Engineer: Which surface of human Nectin-4 does this antibody Fv cover?

The target, its Ig-like V-type domain: GELETSDVVTVVLGQDAKLPCFYRGDSGEQVGQVAWARVDAGEGAQELALLHSKYGLHVSPAYEGRVEQPPPPRNPLDGSVLLRNAVQADEGEYECRVSTFPAGSFQARLRLR

The starting binder: VH: EVQLVQSGAEVKKPGESLKISCKGSGYTFPNYYIGWVRQMPGKGLEWMGIILIGNSYTRYSPSFQGQVTISADKSITTAYLQWSSLKASDTAMYYCARMDYATNELHEYWGQGTLVTVSS VL: DIVMTQTPLSSPVTLGQPASISCRSSQSLVSFMGNNYLSWLQQRPGQPPRLLIYKASNRASGVPDRFSGSGAGTDFTLKISRVEAEDVGVYYCMQYLQALRTFGGGTKVEIK

Predicted starting complex, target first:
Amino acid sequence: GELETSDVVTVVLGQDAKLPCFYRGDSGEQVGQVAWARVDAGEGAQELALLHSKYGLHVSPAYEGRVEQPPPPRNPLDGSVLLRNAVQADEGEYECRVSTFPAGSFQARLRLR
Amino acid sequence: EVQLVQSGAEVKKPGESLKISCKGSGYTFPNYYIGWVRQMPGKGLEWMGIILIGNSYTRYSPSFQGQVTISADKSITTAYLQWSSLKASDTAMYYCARMDYATNELHEYWGQGTLVTVSS
Amino acid sequence: DIVMTQTPLSSPVTLGQPASISCRSSQSLVSFMGNNYLSWLQQRPGQPPRLLIYKASNRASGVPDRFSGSGAGTDFTLKISRVEAEDVGVYYCMQYLQALRTFGGGTKVEIK
Repeated sequence: GELETSDVVTVVLGQDAKLPCFYRGDSGEQVGQVAWARVDAGEGAQELALLHSKYGLHVSPAYEGRVEQPPPPRNPLDGSVLLRNAVQADEGEYECRVSTFPAGSFQARLRLR
Repeated sequence: EVQLVQSGAEVKKPGESLKISCKGSGYTFPNYYIGWVRQMPGKGLEWMGIILIGNSYTRYSPSFQGQVTISADKSITTAYLQWSSLKASDTAMYYCARMDYATNELHEYWGQGTLVTVSS
Repeated sequence: DIVMTQTPLSSPVTLGQPASISCRSSQSLVSFMGNNYLSWLQQRPGQPPRLLIYKASNRASGVPDRFSGSGAGTDFTLKISRVEAEDVGVYYCMQYLQALRTFGGGTKVEIK
């Protein structure tokens, strides 16, 4: 399997940014969870959110009230999230990490502008 | 540098309303949350709730839900804590705090406090 | 609610000697990426609180290296290697794993 995302996402200040992360794999594969983090060069990661297939979306305190799933109907292979009310400080590199059964773990990075 | 300047001390009677303020200055834009903290005389710290400046998303700690209102005016970078009817038990020091979540760090700034005294 | 329990309630220490403060949470403070979301605050007499330690062991900017934090999961410790007169005050642990924070009861450090 593999992850579909964008290398760059461009958003107008104050608008919502969609951070795409779609899992493409064989029929019958299941996504267990998707973890999103902001990763900057030379630094550690700031947790953004965890989307669990059974327990739903859990948002880091750093992003409380700012991260949502796209509206229903939802595709279980779609790990994309919305970052609400984008500000200049949100510019940076983000990573989604997708855990699947049986295929394992996959990750992709994107840059938000 | 980031500074939080709170409104001055208040002396009030039970039943009166009150709105105290916390004005931010300095220029740091990411993860712009203001929290309110109560410290009753001789007691520890209690988290009351948070507001995200910009969209006014608010959350209250359970013991403060329905007891106070947290609000903001983003045009003047000010958060507010408000009571519709004060009780003697509201006598306390109230602090505001700004939480800036940077990658791999936490920057946290505190106001000087607003002493609220409620007595007959 | 995550309950934070601090010991001791009071820590009288001789100037220049170490102090150690313990904090226990009612549930793990480990995030989904493995970070321990525990902080330590200092409140000097008559002053607002000040962040000392975040993520259990990282000193905030401007905090002297005599302050150190350790621990993981549910058990955490703040140590002051050599207590100075300016270290008098009340120290609080605080969880920030959740957006609504909770504090320990505080530990008063004083010079005996």

Analyst: It covers the strand carrying Glu47 and the loop from Pro61 to Arg66. The light chain (LC) surrounds Glu47 with hydrogen bonds, while the heavy chain (HC) engages Glu64. All structures and binding changes here are computed predictions, not laboratory measurements. Binder residues are marked HC or LC and numbered sequentially along each chain; unmarked residues are the target's.

Engineer: HC Ala102, in CDR-H3, only grazes Gln46. With HC A102L, would the binder hold on more firmly?

Analyst: No, it is predicted to hold about as firmly, so the starting design remains the current lead. The leucine finds no lasting partner, which may explain why small contact shifts elsewhere amount to little.

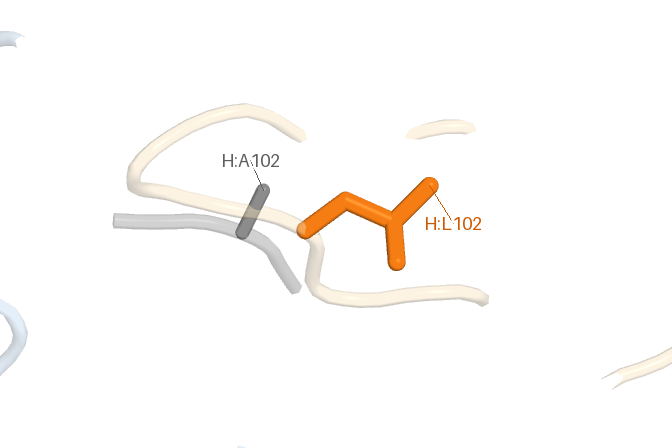
HC A102L has no target residue near enough to draw; close-ups show old side chains gray, new ones orange and target residues blue. Dashes in these pictures mark polar contacts in a single prediction; the text follows the consensus of the predictions, so the two can differ.

Engineer: HC Thr103 hydrogen-bonds to Asp40. Which way does affinity move with HC T103G?

Analyst: Predicted affinity stays put, and so does the current lead. The glycine backbone bonds to Gln46 instead, plausibly an even trade.

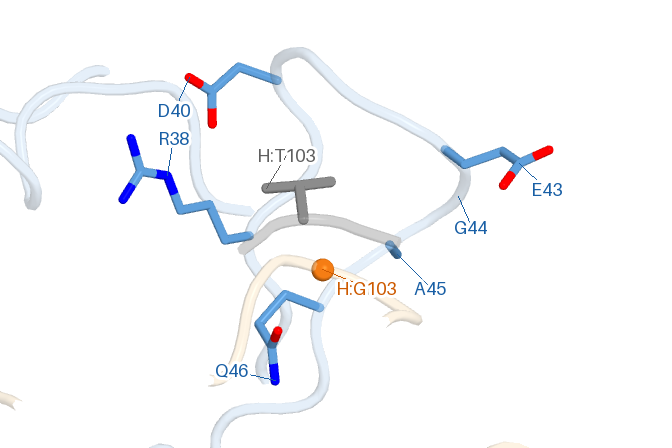
HC T103G beside Asp40, Gly44 and Gln46.

Engineer: LC Met33, in CDR-L1, rests against Ala37 and Glu47, with a backbone hydrogen bond to the latter. Is LC M33Y a gain or a loss?

Analyst: A large predicted loss, so methionine stays. No reliable bound arrangement emerges; perhaps a rigid ring cannot fit where the flexible chain lies.

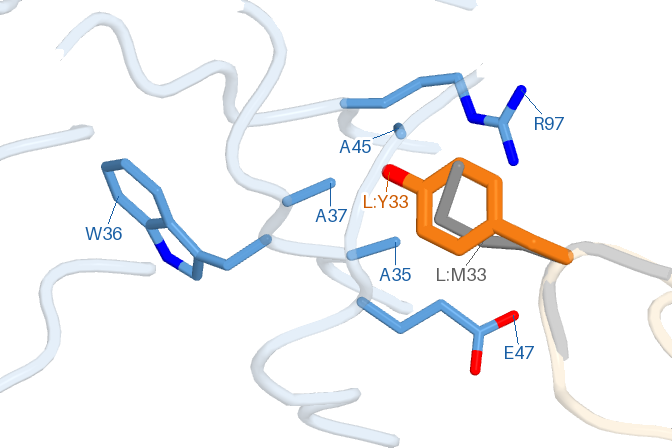
LC M33Y with Ala35, Ala37 and Glu47.

Engineer: LC Ala99, in CDR-L3, touches Glu64. Would LC A99L tighten the hold?

Analyst: No, the modelled hold is far weaker, and alanine stays. The binder cannot be placed with confidence. Leucine may crowd Glu64, which several HC residues already surround.

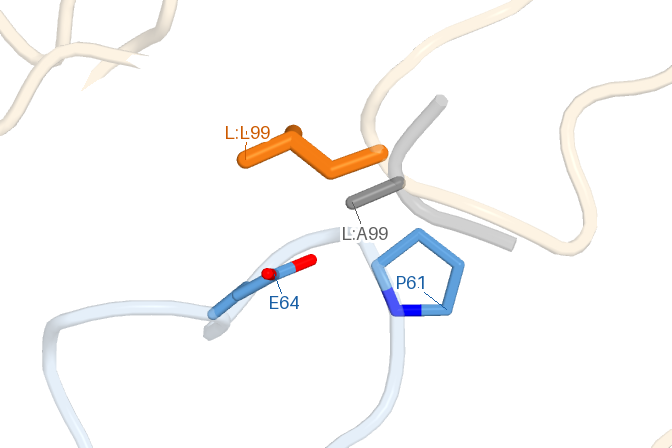
LC A99L near Pro61 and Glu64.

Engineer: HC Pro30, in CDR-H1, has no consistent target contact. Where does HC P30L take affinity?

Analyst: Essentially nowhere in the prediction, so it is not kept. Leucine reaches Val87 and Ala89, but these contacts may be too peripheral to matter.

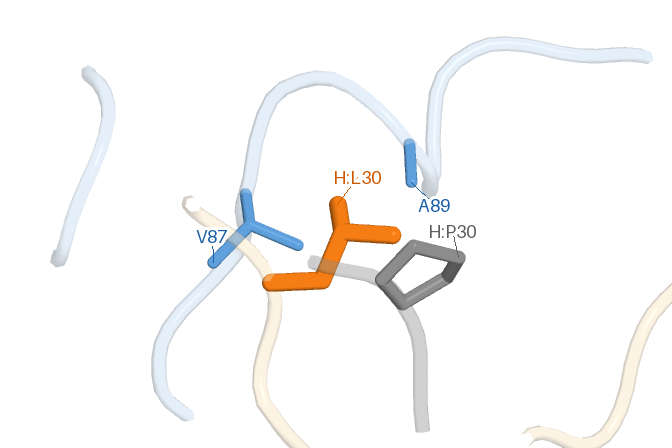
HC P30L near Val87 and Ala89, with the old binder overlaid on the new pose.

Engineer: Neither HC Met99 nor HC Glu105, in CDR-H3, steadily touches the target. Does HC M99I + HC E105Y help or hurt?

Analyst: It hurts predicted binding badly, and both are dropped. There is no dependable pose to interpret. These residues might support the loop's shape, but their effects cannot be separated.

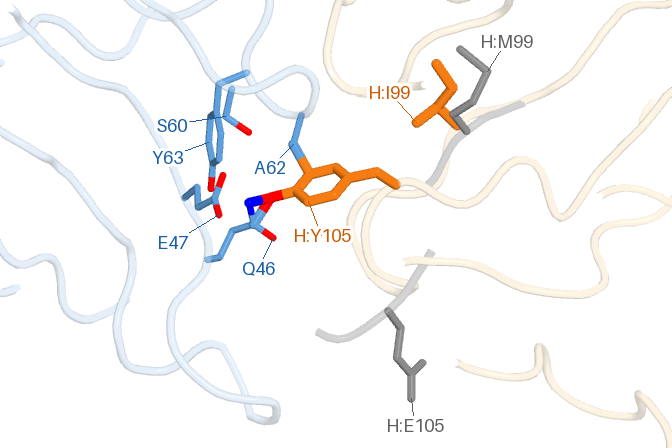
HC M99I + HC E105Y with Gln46, Glu47 and Ala62, the old binder overlaid on the new pose.

Engineer: HC Phe29, in CDR-H1, brushes Ala89, while LC Leu100, in CDR-L3, has no stable target contact. Would HC F29D + LC L100A bind more firmly?

Analyst: No, less firmly by prediction, so the current lead stands. Neither new residue engages the target. HC Asn104 loses Gly44 while other contacts form, so the contacts do not explain the decline.

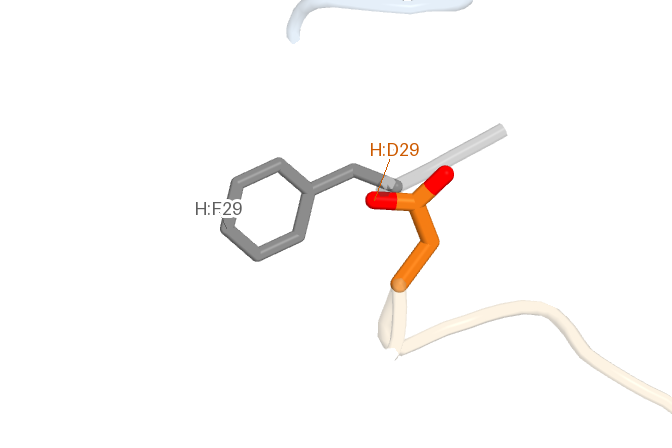
HC F29D, with no target residue close enough to show.

Engineer: HC Tyr101, in CDR-H3, lies against Pro61 and Ala62. Which direction does affinity take with HC Y101V?

Analyst: Sharply downward in the prediction, so tyrosine stays. The binder has no trustworthy placement. Aromatic rings stack well on proline, and valine is probably too short to cover that patch.

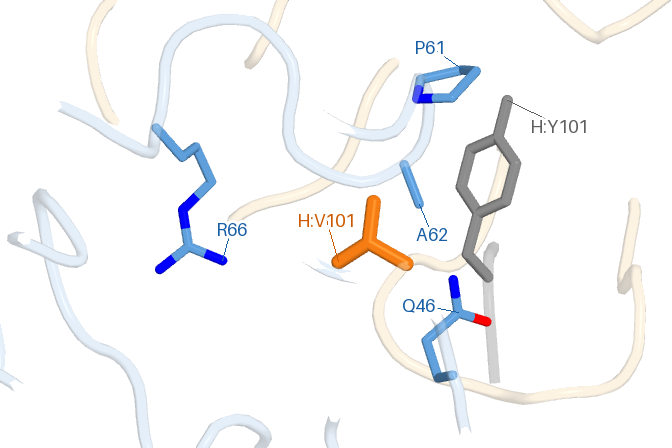
HC Y101V with Pro61, Ala62 and Arg66.

Engineer: HC Gly54, in CDR-H2, scarcely reaches Asn85, and HC Asn104, in CDR-H3, sits against Gly44. Is HC G54L + HC N104Y a gain or a loss?

Analyst: A predicted gain, and this design becomes the current lead. HC Leu54 nestles against Arg66, Asn85 and Val87, and neighbouring HC Asn55 gains a hydrogen bond to Asn85. HC Tyr104 still touches Gly44. Leucine may fill space that glycine leaves empty, though this pair alone cannot assign credit.

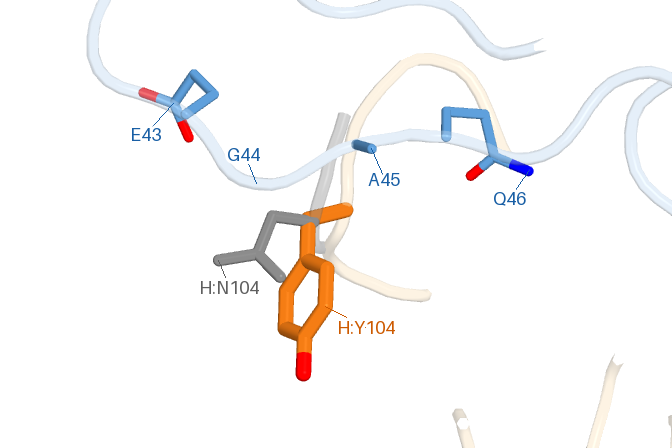
HC N104Y beside Glu43, Gly44 and Gln46.

Engineer: With HC Leu54 on that patch and LC Ala99 against Glu64, would HC L54A + LC A99S strengthen the hold?

Analyst: No, the expected hold is weaker, and neither is kept. LC Ser99 touches Pro61 and hydrogen-bonds to Glu64, but HC Ala54 loses the patch and HC Asn55 loses its bond to Asn85. HC Tyr101 and LC Tyr37 also come off Pro61. Either mutation could be responsible.

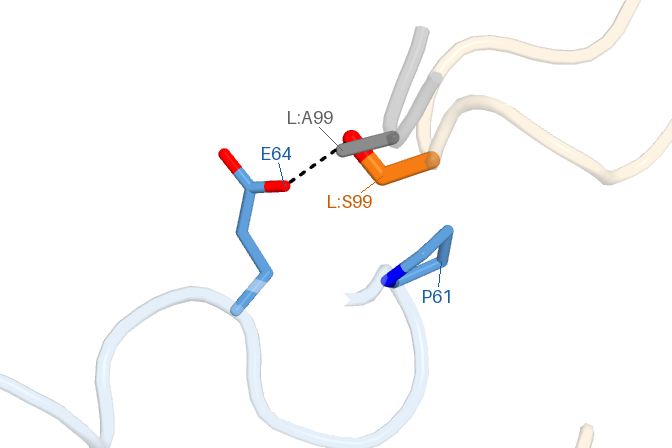
LC A99S near Pro61 and Glu64.

Engineer: In the current lead, LC Met33 contacts Ala37, Ala45 and Glu47. How does affinity respond to LC M33I?

Analyst: Computed affinity falls steeply, so the mutation is dropped. No convincing complex emerges. Isoleucine branches right beside the backbone, which may be awkward this close to the target's strand.

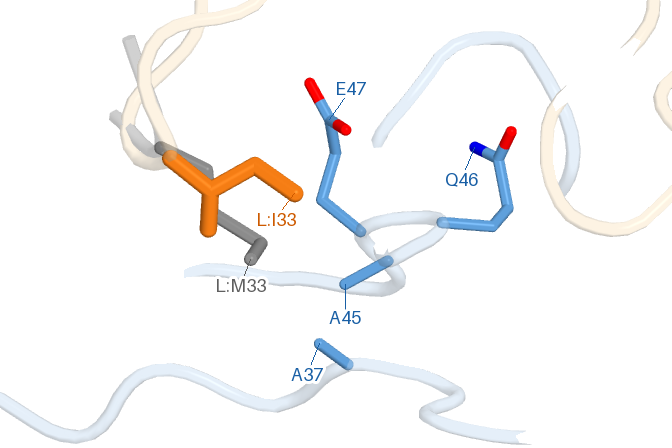
LC M33I among Ala37, Ala45 and Glu47.

Engineer: HC Phe29 now has no persistent target contact. Does binding gain or lose from HC F29S?

Analyst: It is predicted to gain, making this the current lead. Serine has no steady contact either, although HC Tyr104 now reaches Gln46. The contacts offer no clear explanation; an indirect effect on loop position is possible.

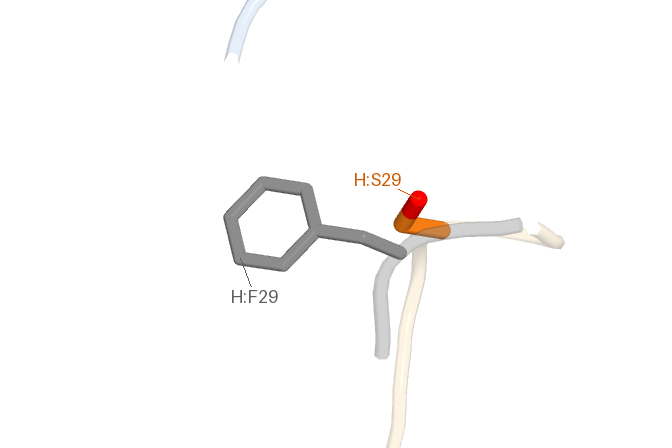
HC F29S, with no target residue within drawing distance.

Engineer: LC Met33 still lies against Ala37, Ala45 and Glu47. Would LC M33L hold more firmly?

Analyst: Yes, slightly more firmly in the prediction, and it joins the current lead. Leucine touches Ala45, Gln46 and Glu47, and LC Ser31 settles against Glu47, while HC Arg59 loses some packing with Glu64. Leucine branches farther out than isoleucine and is smaller than tyrosine, so shape probably matters here.

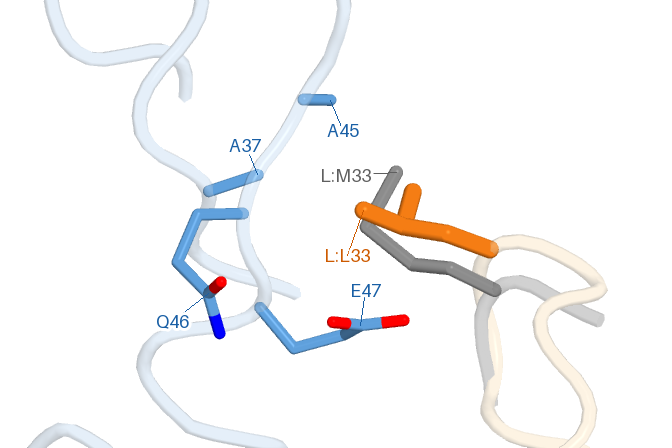
LC M33L among Ala45, Gln46 and Glu47.

Engineer: HC Tyr104 now hydrogen-bonds to Asp40 and touches Gly44 and Gln46. Which way does the reversion HC Y104N move affinity?

Analyst: Modelled affinity hardly moves, so tyrosine stays. Asparagine contacts Ala41 and Gln46 and bonds to the backbones of Gly44 and Ala45, apparently a fair exchange. This suggests HC G54L supplies most of the earlier paired gain, although the background now differs.

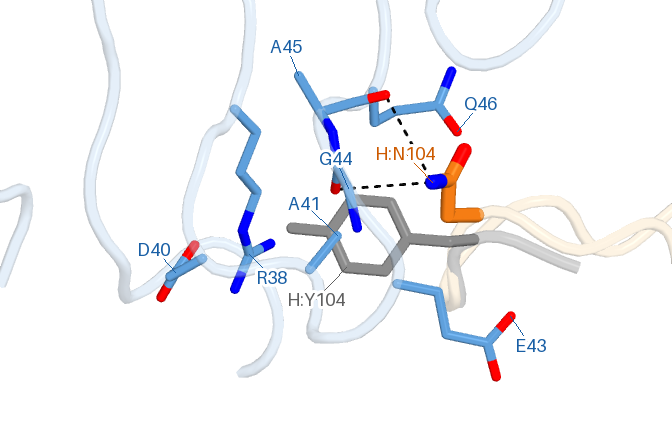
HC Y104N with Asp40, Ala41, Gly44, Ala45 and Gln46.

Engineer: Which design comes out best overall?

Analyst: The one carrying HC F29S + HC G54L + HC N104Y + LC M33L. Its predicted binding is far better than the starting design's, with moderate confidence in the modelled interface.

Its sequence: VH: EVQLVQSGAEVKKPGESLKISCKGSGYTSPNYYIGWVRQMPGKGLEWMGIILILNSYTRYSPSFQGQVTISADKSITTAYLQWSSLKASDTAMYYCARMDYATYELHEYWGQGTLVTVSS VL: DIVMTQTPLSSPVTLGQPASISCRSSQSLVSFLGNNYLSWLQQRPGQPPRLLIYKASNRASGVPDRFSGSGAGTDFTLKISRVEAEDVGVYYCMQYLQALRTFGGGTKVEIK

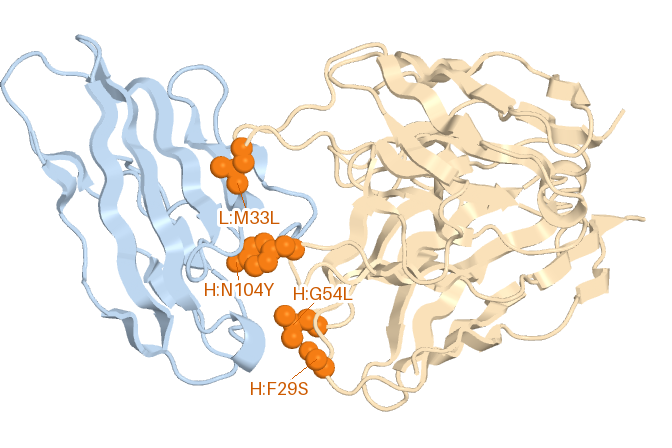
The whole final complex, with the target pale blue, the binder pale orange and the mutated side chains as orange spheres.

Engineer: What does this target want from a binder?

Analyst: The predictions favor polar partners around two glutamates. Glu47 takes hydrogen bonds from LC Ser31, LC Asn35 and LC Tyr37. Glu64 takes a salt bridge from HC Arg59, a hydrogen bond from HC Tyr57 and another, to its backbone, from HC Tyr33.

Around these, they favor fitted hydrophobic packing: LC Phe32 against the strands, aromatic HC Tyr101 over Pro61 and Ala62, HC Leu54 against Arg66, Asn85 and Val87, and leucine or methionine at LC position 33. Serine is preferred to phenylalanine at HC position 29, while HC position 104 accepts tyrosine or asparagine.

They disfavor tyrosine or isoleucine at LC position 33, leucine's bulk at LC position 99, valine at HC position 101, and the pair HC M99I + HC E105Y. Extra contact alone, as with HC Leu30, need not improve predicted binding.